# One nanobody, one patch of the glycine cleavage H protein, one substitution at a time

A single lysine gives this site its character: in the bacterial glycine cleavage system H protein, the target here, it is the residue that carries the lipoyl group. Around it lie several acidic side chains and a few greasy ones, and a nanobody is docked over them. Every structure and every verdict below is a computer prediction about the interface; none has been tested in the laboratory.

Target sequence: MSQTRFTEDHEWIKTEGDGPATVGITPYAAEQLGDVVFVELPEVGKSFKKGDEIAVVESVKAASEIYAPVSGKVVEVNGALEDAPGKVNEDAHGAGWFFKLEVADASELDALMDEAAYQKHVD

Starting nanobody: DVQLVESGGGLVQAGGSLRLSCAASGFTFSDTSMYWGRQAPGKGREWVSGIFSSTGSPAYASSVKGRFTISRDNAKNTLYLQMNNLKPEDTALYYCVKRLKTGGRFPQPIDDFYYWGQGTQVTVSS

The two are predicted to dock like this:
Amino acid sequence: MSQTRFTEDHEWIKTEGDGPATVGITPYAAEQLGDVVFVELPEVGKSFKKGDEIAVVESVKAASEIYAPVSGKVVEVNGALEDAPGKVNEDAHGAGWFFKLEVADASELDALMDEAAYQKHVD
Amino acid sequence: DVQLVESGGGLVQAGGSLRLSCAASGFTFSDTSMYWGRQAPGKGREWVSGIFSSTGSPAYASSVKGRFTISRDNAKNTLYLQMNNLKPEDTALYYCVKRLKTGGRFPQPIDDFYYWGQGTQVTVSS
Repeated sequence: MSQTRFTEDHEWIKTEGDGPATVGITPYAAEQLGDVVFVELPEVGKSFKKGDEIAVVESVKAASEIYAPVSGKVVEVNGALEDAPGKVNEDAHGAGWFFKLEVADASELDALMDEAAYQKHVD
Repeated sequence: DVQLVESGGGLVQAGGSLRLSCAASGFTFSDTSMYWGRQAPGKGREWVSGIFSSTGSPAYASSVKGRFTISRDNAKNTLYLQMNNLKPEDTALYYCVKRLKTGGRFPQPIDDFYYWGQGTQVTVSS
């Protein structure tokens, strides 16, 4: 069963059973940035703690740090974003994903917002 | 006062190597994400590589990945860029760049996200 959780900094994290979790930024964040032209992705194999800076997203007018939503090890990055960063705007929850984490502490997921709480956060 | 002083540029033949240095002062270097940017003749500024303050994680533009290595020495307040297998396309003025402190406002205007040094010239002859 899949589950999507959200951070205050507009990262989403999707879990599907016991496999690696997928991370990206929300459609709201992509809209606030404008046309994304560059995504700085982490090194595969590197471990991060919750809240560590793990990526950067940049548009023609703005930029932001992306923070690890939970502690884990990066097991995959979306290489398509090197050539087609606009996928972040076009399909933020799908083809616009950033990286996958092997989650170190699943309890950290429980502290994150569900969709309803996130919607209130951005209102 | 923030100062970023780049050095190590020069003229090198294609296939060669250079190591750039950036002496930093006026801020807490170890708490600051640092970057290298460049500007080729007649072109806009381009992000090259970054190293995050919280993890020390490096990141690279696709055009330099596998050839360039960013590192930092927090004890010496110095940022480095090792450039190997240089190509004529790497010819540019190379800038040391520091992250300006983000105040929690999402997103940051691009002009407020970075502070750029004076630059050091790298010229790669074919």

Numbering simply counts along each chain, not by an antibody scheme. The lysine is the target's K61. Near it are the target's acids E40, E53, E58 and E65, and its greasy F38, V56 and A62. In the starting model, the binder's R99 forms salt bridges with E53 and E65, its F106 sits among H10, A29, Q32, L33 and S64, and its W47 rests against F38 and E40. The starting design is the first reference; each step changes the current reference.

## I110D

What happens when I110, in the binder's CDR3, becomes aspartate? The substitution is predicted to be harmful, so the reference stays as it is. I110 packs against the target's E58, K61 and A62, and shares a backbone-to-backbone hydrogen bond with K61. The model finds no trustworthy pose for D110, so its contacts can't be read. A likely reason is that a charged side chain replaces a greasy one beside A62, with the acid E58 close by.

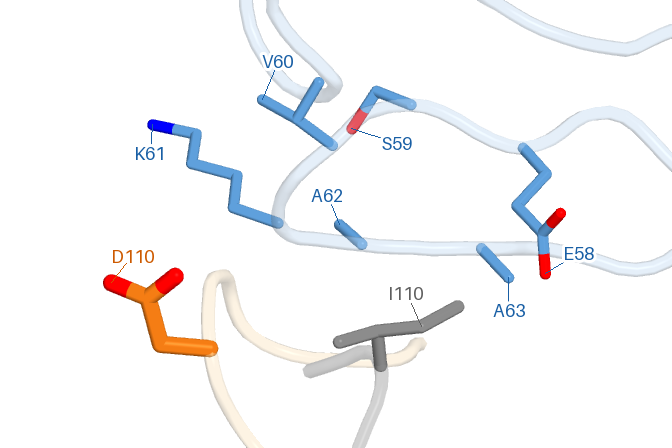
I110D laid onto the earlier pose, near the target's E58, K61 and A62; the old side chain is gray, the new one orange and the target blue. Only one of the repeated predictions is pictured each time, with dashes for its possible hydrogen bonds; some don't hold up in repeat predictions, and the text doesn't count them.

## R99K with F106L

Can two CDR3 residues be exchanged for close relatives, R99 for lysine and F106 for leucine? Together they are predicted to be harmful, and the reference is kept. R99 bridges the target's E53 and E65, while F106 fills the space between H10, A29, Q32, L33 and S64. Lysine keeps the positive charge and leucine stays greasy, yet no reliable pose emerges. Because the two arrive together, this step can't say which one costs more.

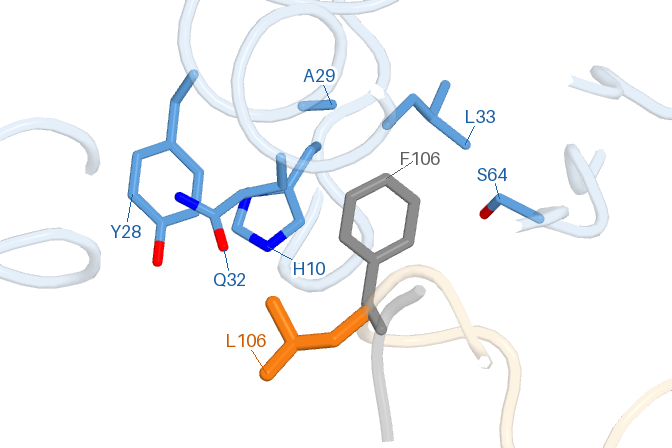
F106L, with the target's H10, A29, Q32, L33 and S64.

## Q108V

Does it matter if Q108, also in CDR3, turns into valine? The model says yes: this substitution is predicted to be helpful, and V108 joins the reference. The listed contact is the same before and after, a backbone-to-backbone hydrogen bond with the target's A63. The contacts therefore don't explain the gain. One possibility is that a greasy side chain suits this spot better than a polar one.

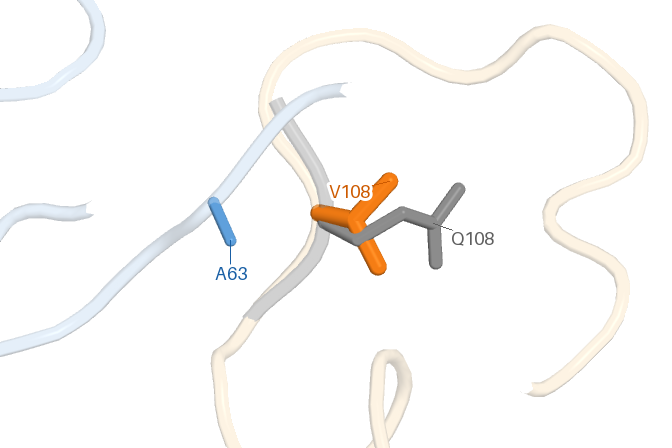
Q108V beside the target's A63.

## Y35E

What if Y35, in CDR1, becomes glutamate? The change is predicted to be harmless, with no clear gain or loss, and the reference keeps Y35. The tyrosine makes only slight contact with the target's E40, E53 and V56. E35 ends up near E58, a like charge that would be expected to hurt. Elsewhere, the binder's R99 trades its salt bridge with E53 for one with E40. Whether that offsets the repulsion is unclear from the contacts.

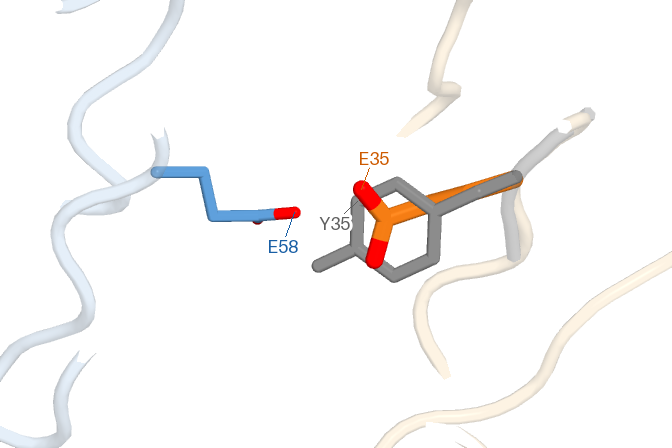
Y35E and the target's E58, with the old binder laid onto the new pose.

## F113Q

How does the interface respond when F113, near the end of CDR3, becomes glutamine? Harmful, according to the prediction, so F113 stays in the reference. The phenylalanine packs against the target's V56, A63, S64 and E65; Q113 keeps only A63, and the whole pose shifts. The binder's R105 gains a salt bridge with D9, which evidently doesn't make up for it. The loss probably reflects a smaller, polar side chain covering less of the surface.

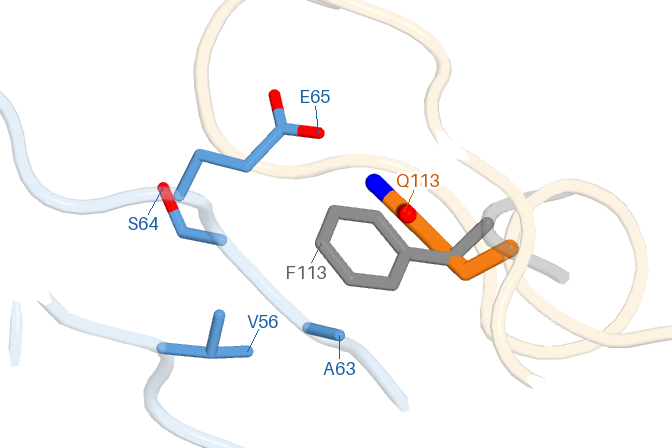
F113Q, with the target's V56, A63, S64 and E65.

## Y35R

And if Y35 becomes arginine instead? This substitution is predicted to be very helpful, and R35 enters the reference. Where the tyrosine made only slight contact, R35 packs against the target's F38 and forms salt bridges with E40 and E58. The pose shifts too: the binder's S33 gains a hydrogen bond to E40, and W47 reaches V37. Positive charge facing two acids is the likely source of the gain.

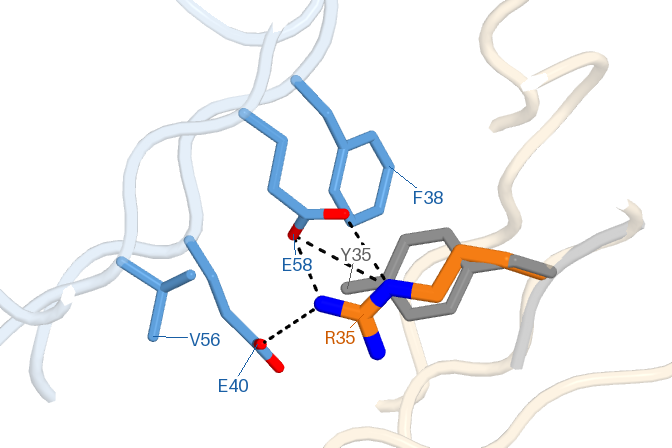
Y35R among the target's F38, E40, V56 and E58, with the old binder laid onto the new pose.

## R35F

Could a large aromatic ring serve at position 35 in place of the arginine? R35F is predicted to be severely harmful; the reference retains R35. F35 has only a faint contact with the target's E40, and both salt bridges are gone. The pose moves again, and S33 loses its contacts with F38 and E40. An uncharged ring cannot replace the arginine's pairing with acids, which plausibly accounts for the drop.

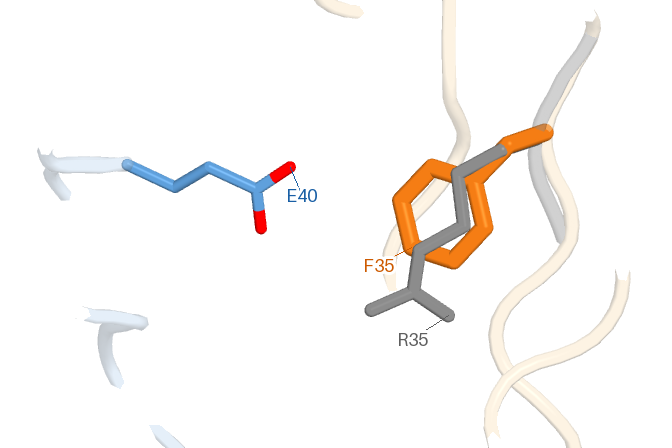
R35F near the target's E40, with the old binder laid onto the new pose.

## F52Y with T102V

What does a pair do that adds a hydroxyl in CDR2, F52Y, and removes one in CDR3, T102V? As a pair they are predicted to be helpful, and both are carried forward. Y52 still packs against the target's F38, V39 and E82, and adds a hydrogen bond to the backbone of V39. V102 gives up its side-chain hydrogen bond to E65 but keeps the backbone one and the packing. The new bond at Y52 may contribute, though the credit can't be divided.

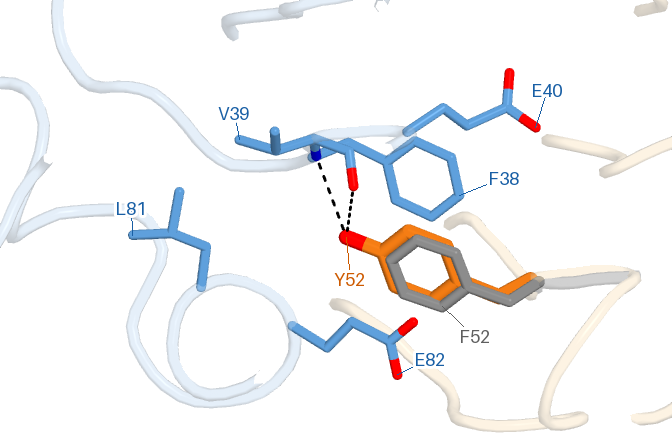
F52Y, with the target's F38, V39, E40 and E82.

## Y114W

Is there room for a bigger ring at Y114, at the end of CDR3? Tryptophan here is predicted to be severely harmful, and the reference does not change. Y114 packs on the target's E58 and hydrogen-bonds to it; W114 keeps the packing only. The binder's V102 also loses its packing on E65. The extra bulk is a plausible culprit.

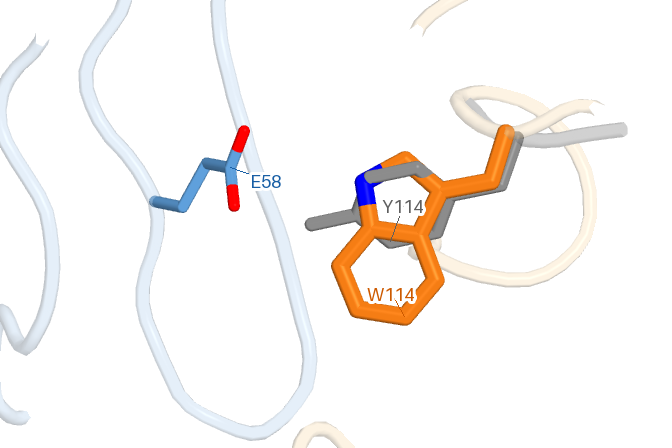
Y114W against the target's E58.

## Y114F

What if the same tyrosine loses just its hydroxyl? Y114F is predicted to be harmless, about level with the reference, which keeps Y114. F114 still packs on the target's E58 but no longer hydrogen-bonds to it. That bond therefore seems to matter little, which makes its loss a poor explanation for the tryptophan result.

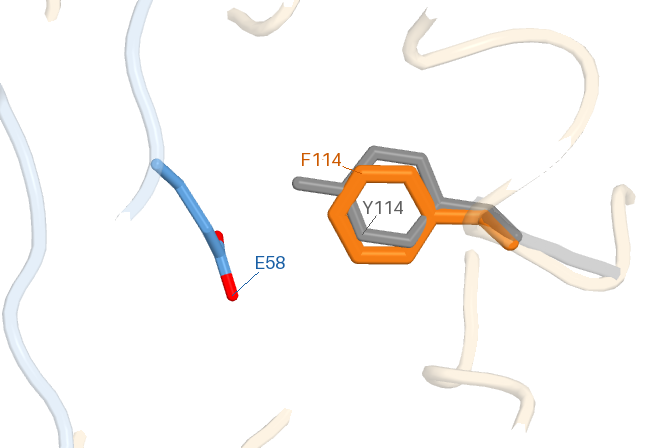
Y114F against the target's E58.

## F106V

Can F106 shrink to valine? The model predicts harm, and the reference keeps F106. The phenylalanine touches the target's H10, A29, Q32, L33 and S64, whereas V106 only grazes A63 and S64. R105 picks up a salt bridge with D9, and P107 packs on L33, without rescuing the design. Valine is probably too small to fill this space.

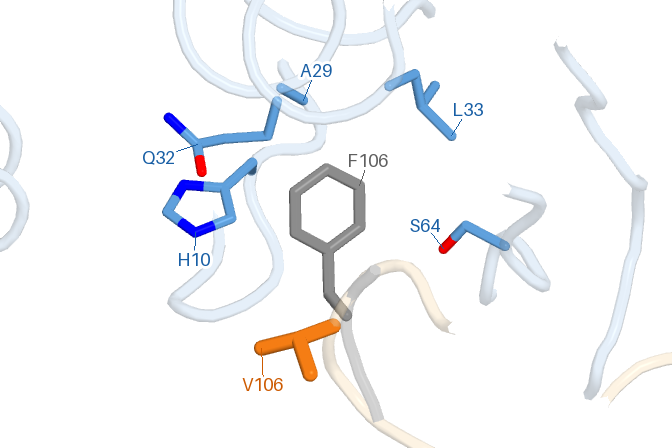
F106V, with the target's H10, A29, Q32, L33 and S64.

## G50L with V108P

What follows from giving G50, in CDR2, a leucine side chain while V108 becomes proline? The pair is predicted to be severely harmful, and neither is adopted. G50 lies lightly against the target's F38, and V108 bonds backbone to backbone with A63. No dependable pose comes out. Proline lacks the backbone N–H that other residues have, which may disturb position 108, but the leucine could be equally to blame.

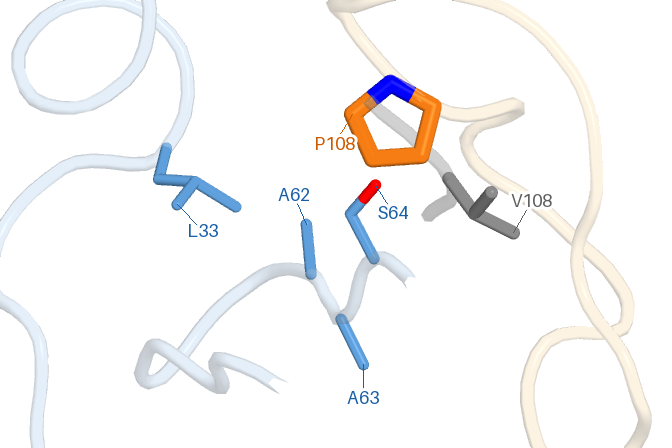
V108P, with the target's L33, A62, A63 and S64.

## A59V

Does a slightly larger greasy residue suit A59, in CDR2? The answer is a severe loss: A59V is predicted to be strongly harmful, and A59 remains in the reference. V59 still packs on the target's F38, while the binder's T55 loses its packing on E82. So small a change in contacts hardly explains so large a drop; added bulk in a tight spot is a guess.

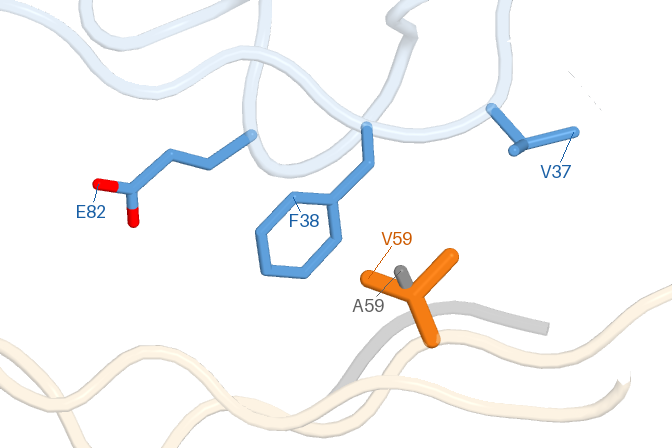
A59V, with the target's V37, F38 and E82.

## V102F

Would an aromatic ring do better at position 102, in CDR3? V102F is predicted to be harmful, so the valine stays. The backbone hydrogen bond to the target's E65 survives, but the side chain no longer packs there, and the binder's F113 loses its contact with E58. The larger ring seems to fit poorly.

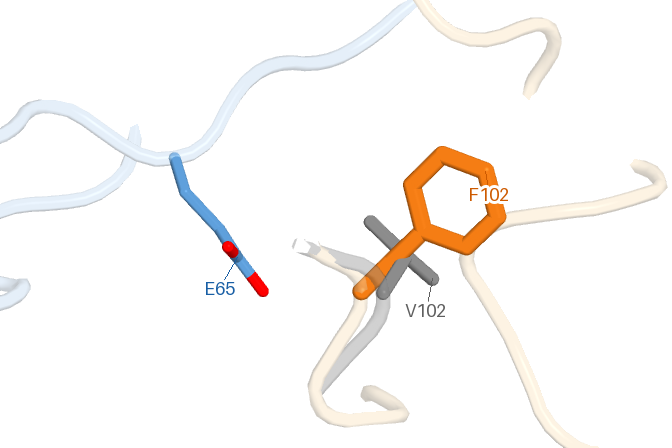
V102F beside the target's E65.

## G50N

Could G50 use a polar side chain? G50N is predicted to be severely harmful, and the reference keeps its glycine. N50 does gain packing on the target's E40 and a hydrogen bond to it. Meanwhile R35 loses its salt bridge with E40, and S33 loses its contacts with F38 and E40. The likely lesson is that one new polar contact is a poor trade for a charged pair.

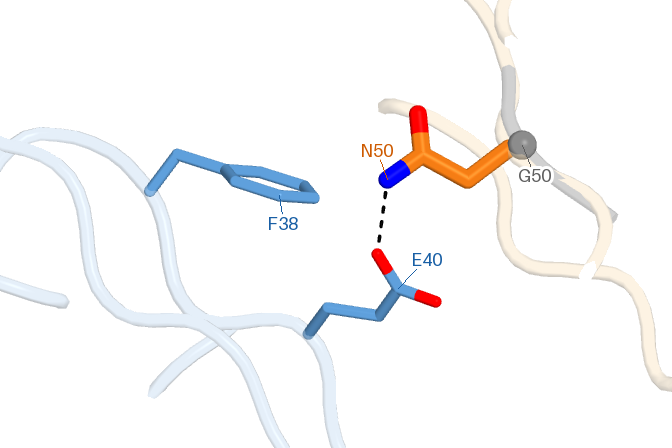
G50N, with the target's F38 and E40 and the old binder laid onto the new pose.

## The resulting design

The best design carries Q108V, Y35R, F52Y and T102V, and is predicted to be far better than the start.

Final nanobody: DVQLVESGGGLVQAGGSLRLSCAASGFTFSDTSMRWGRQAPGKGREWVSGIYSSTGSPAYASSVKGRFTISRDNAKNTLYLQMNNLKPEDTALYYCVKRLKVGGRFPVPIDDFYYWGQGTQVTVSS

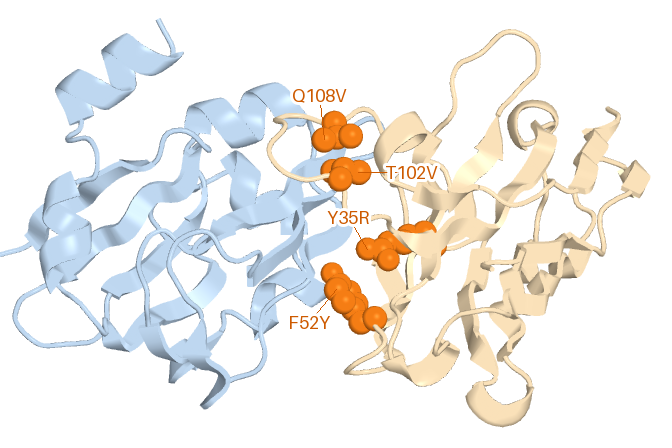
The whole final complex, target pale blue and binder pale orange, with the side chains that differ from the start as orange spheres.

## What this target wants from a binder

The predictions favor positive charge facing the target's acids. At position 35, arginine beside E40 and E58 outdoes tyrosine, glutamate and phenylalanine. R99 spans E53 and E65, but its lysine version was only tried alongside F106L, so its own worth remains open.

They also favor greasy side chains in CDR3: phenylalanine at 106 and 113, and isoleucine at 110 near K61 and A62. Valine is preferred to glutamine at 108. At 102, valine is preferred to phenylalanine, though its edge over threonine is unproven because it arrived with F52Y. Y52 shares that doubt.

Size needs care. The models favor alanine at 59 and glycine at 50, where asparagine fails and leucine was tested only with V108P. At 114, tyrosine and phenylalanine serve equally, but tryptophan does not.

What to avoid, by these predictions, is aspartate at 110, shrinking F106, and any new contact that draws R35 away from E40.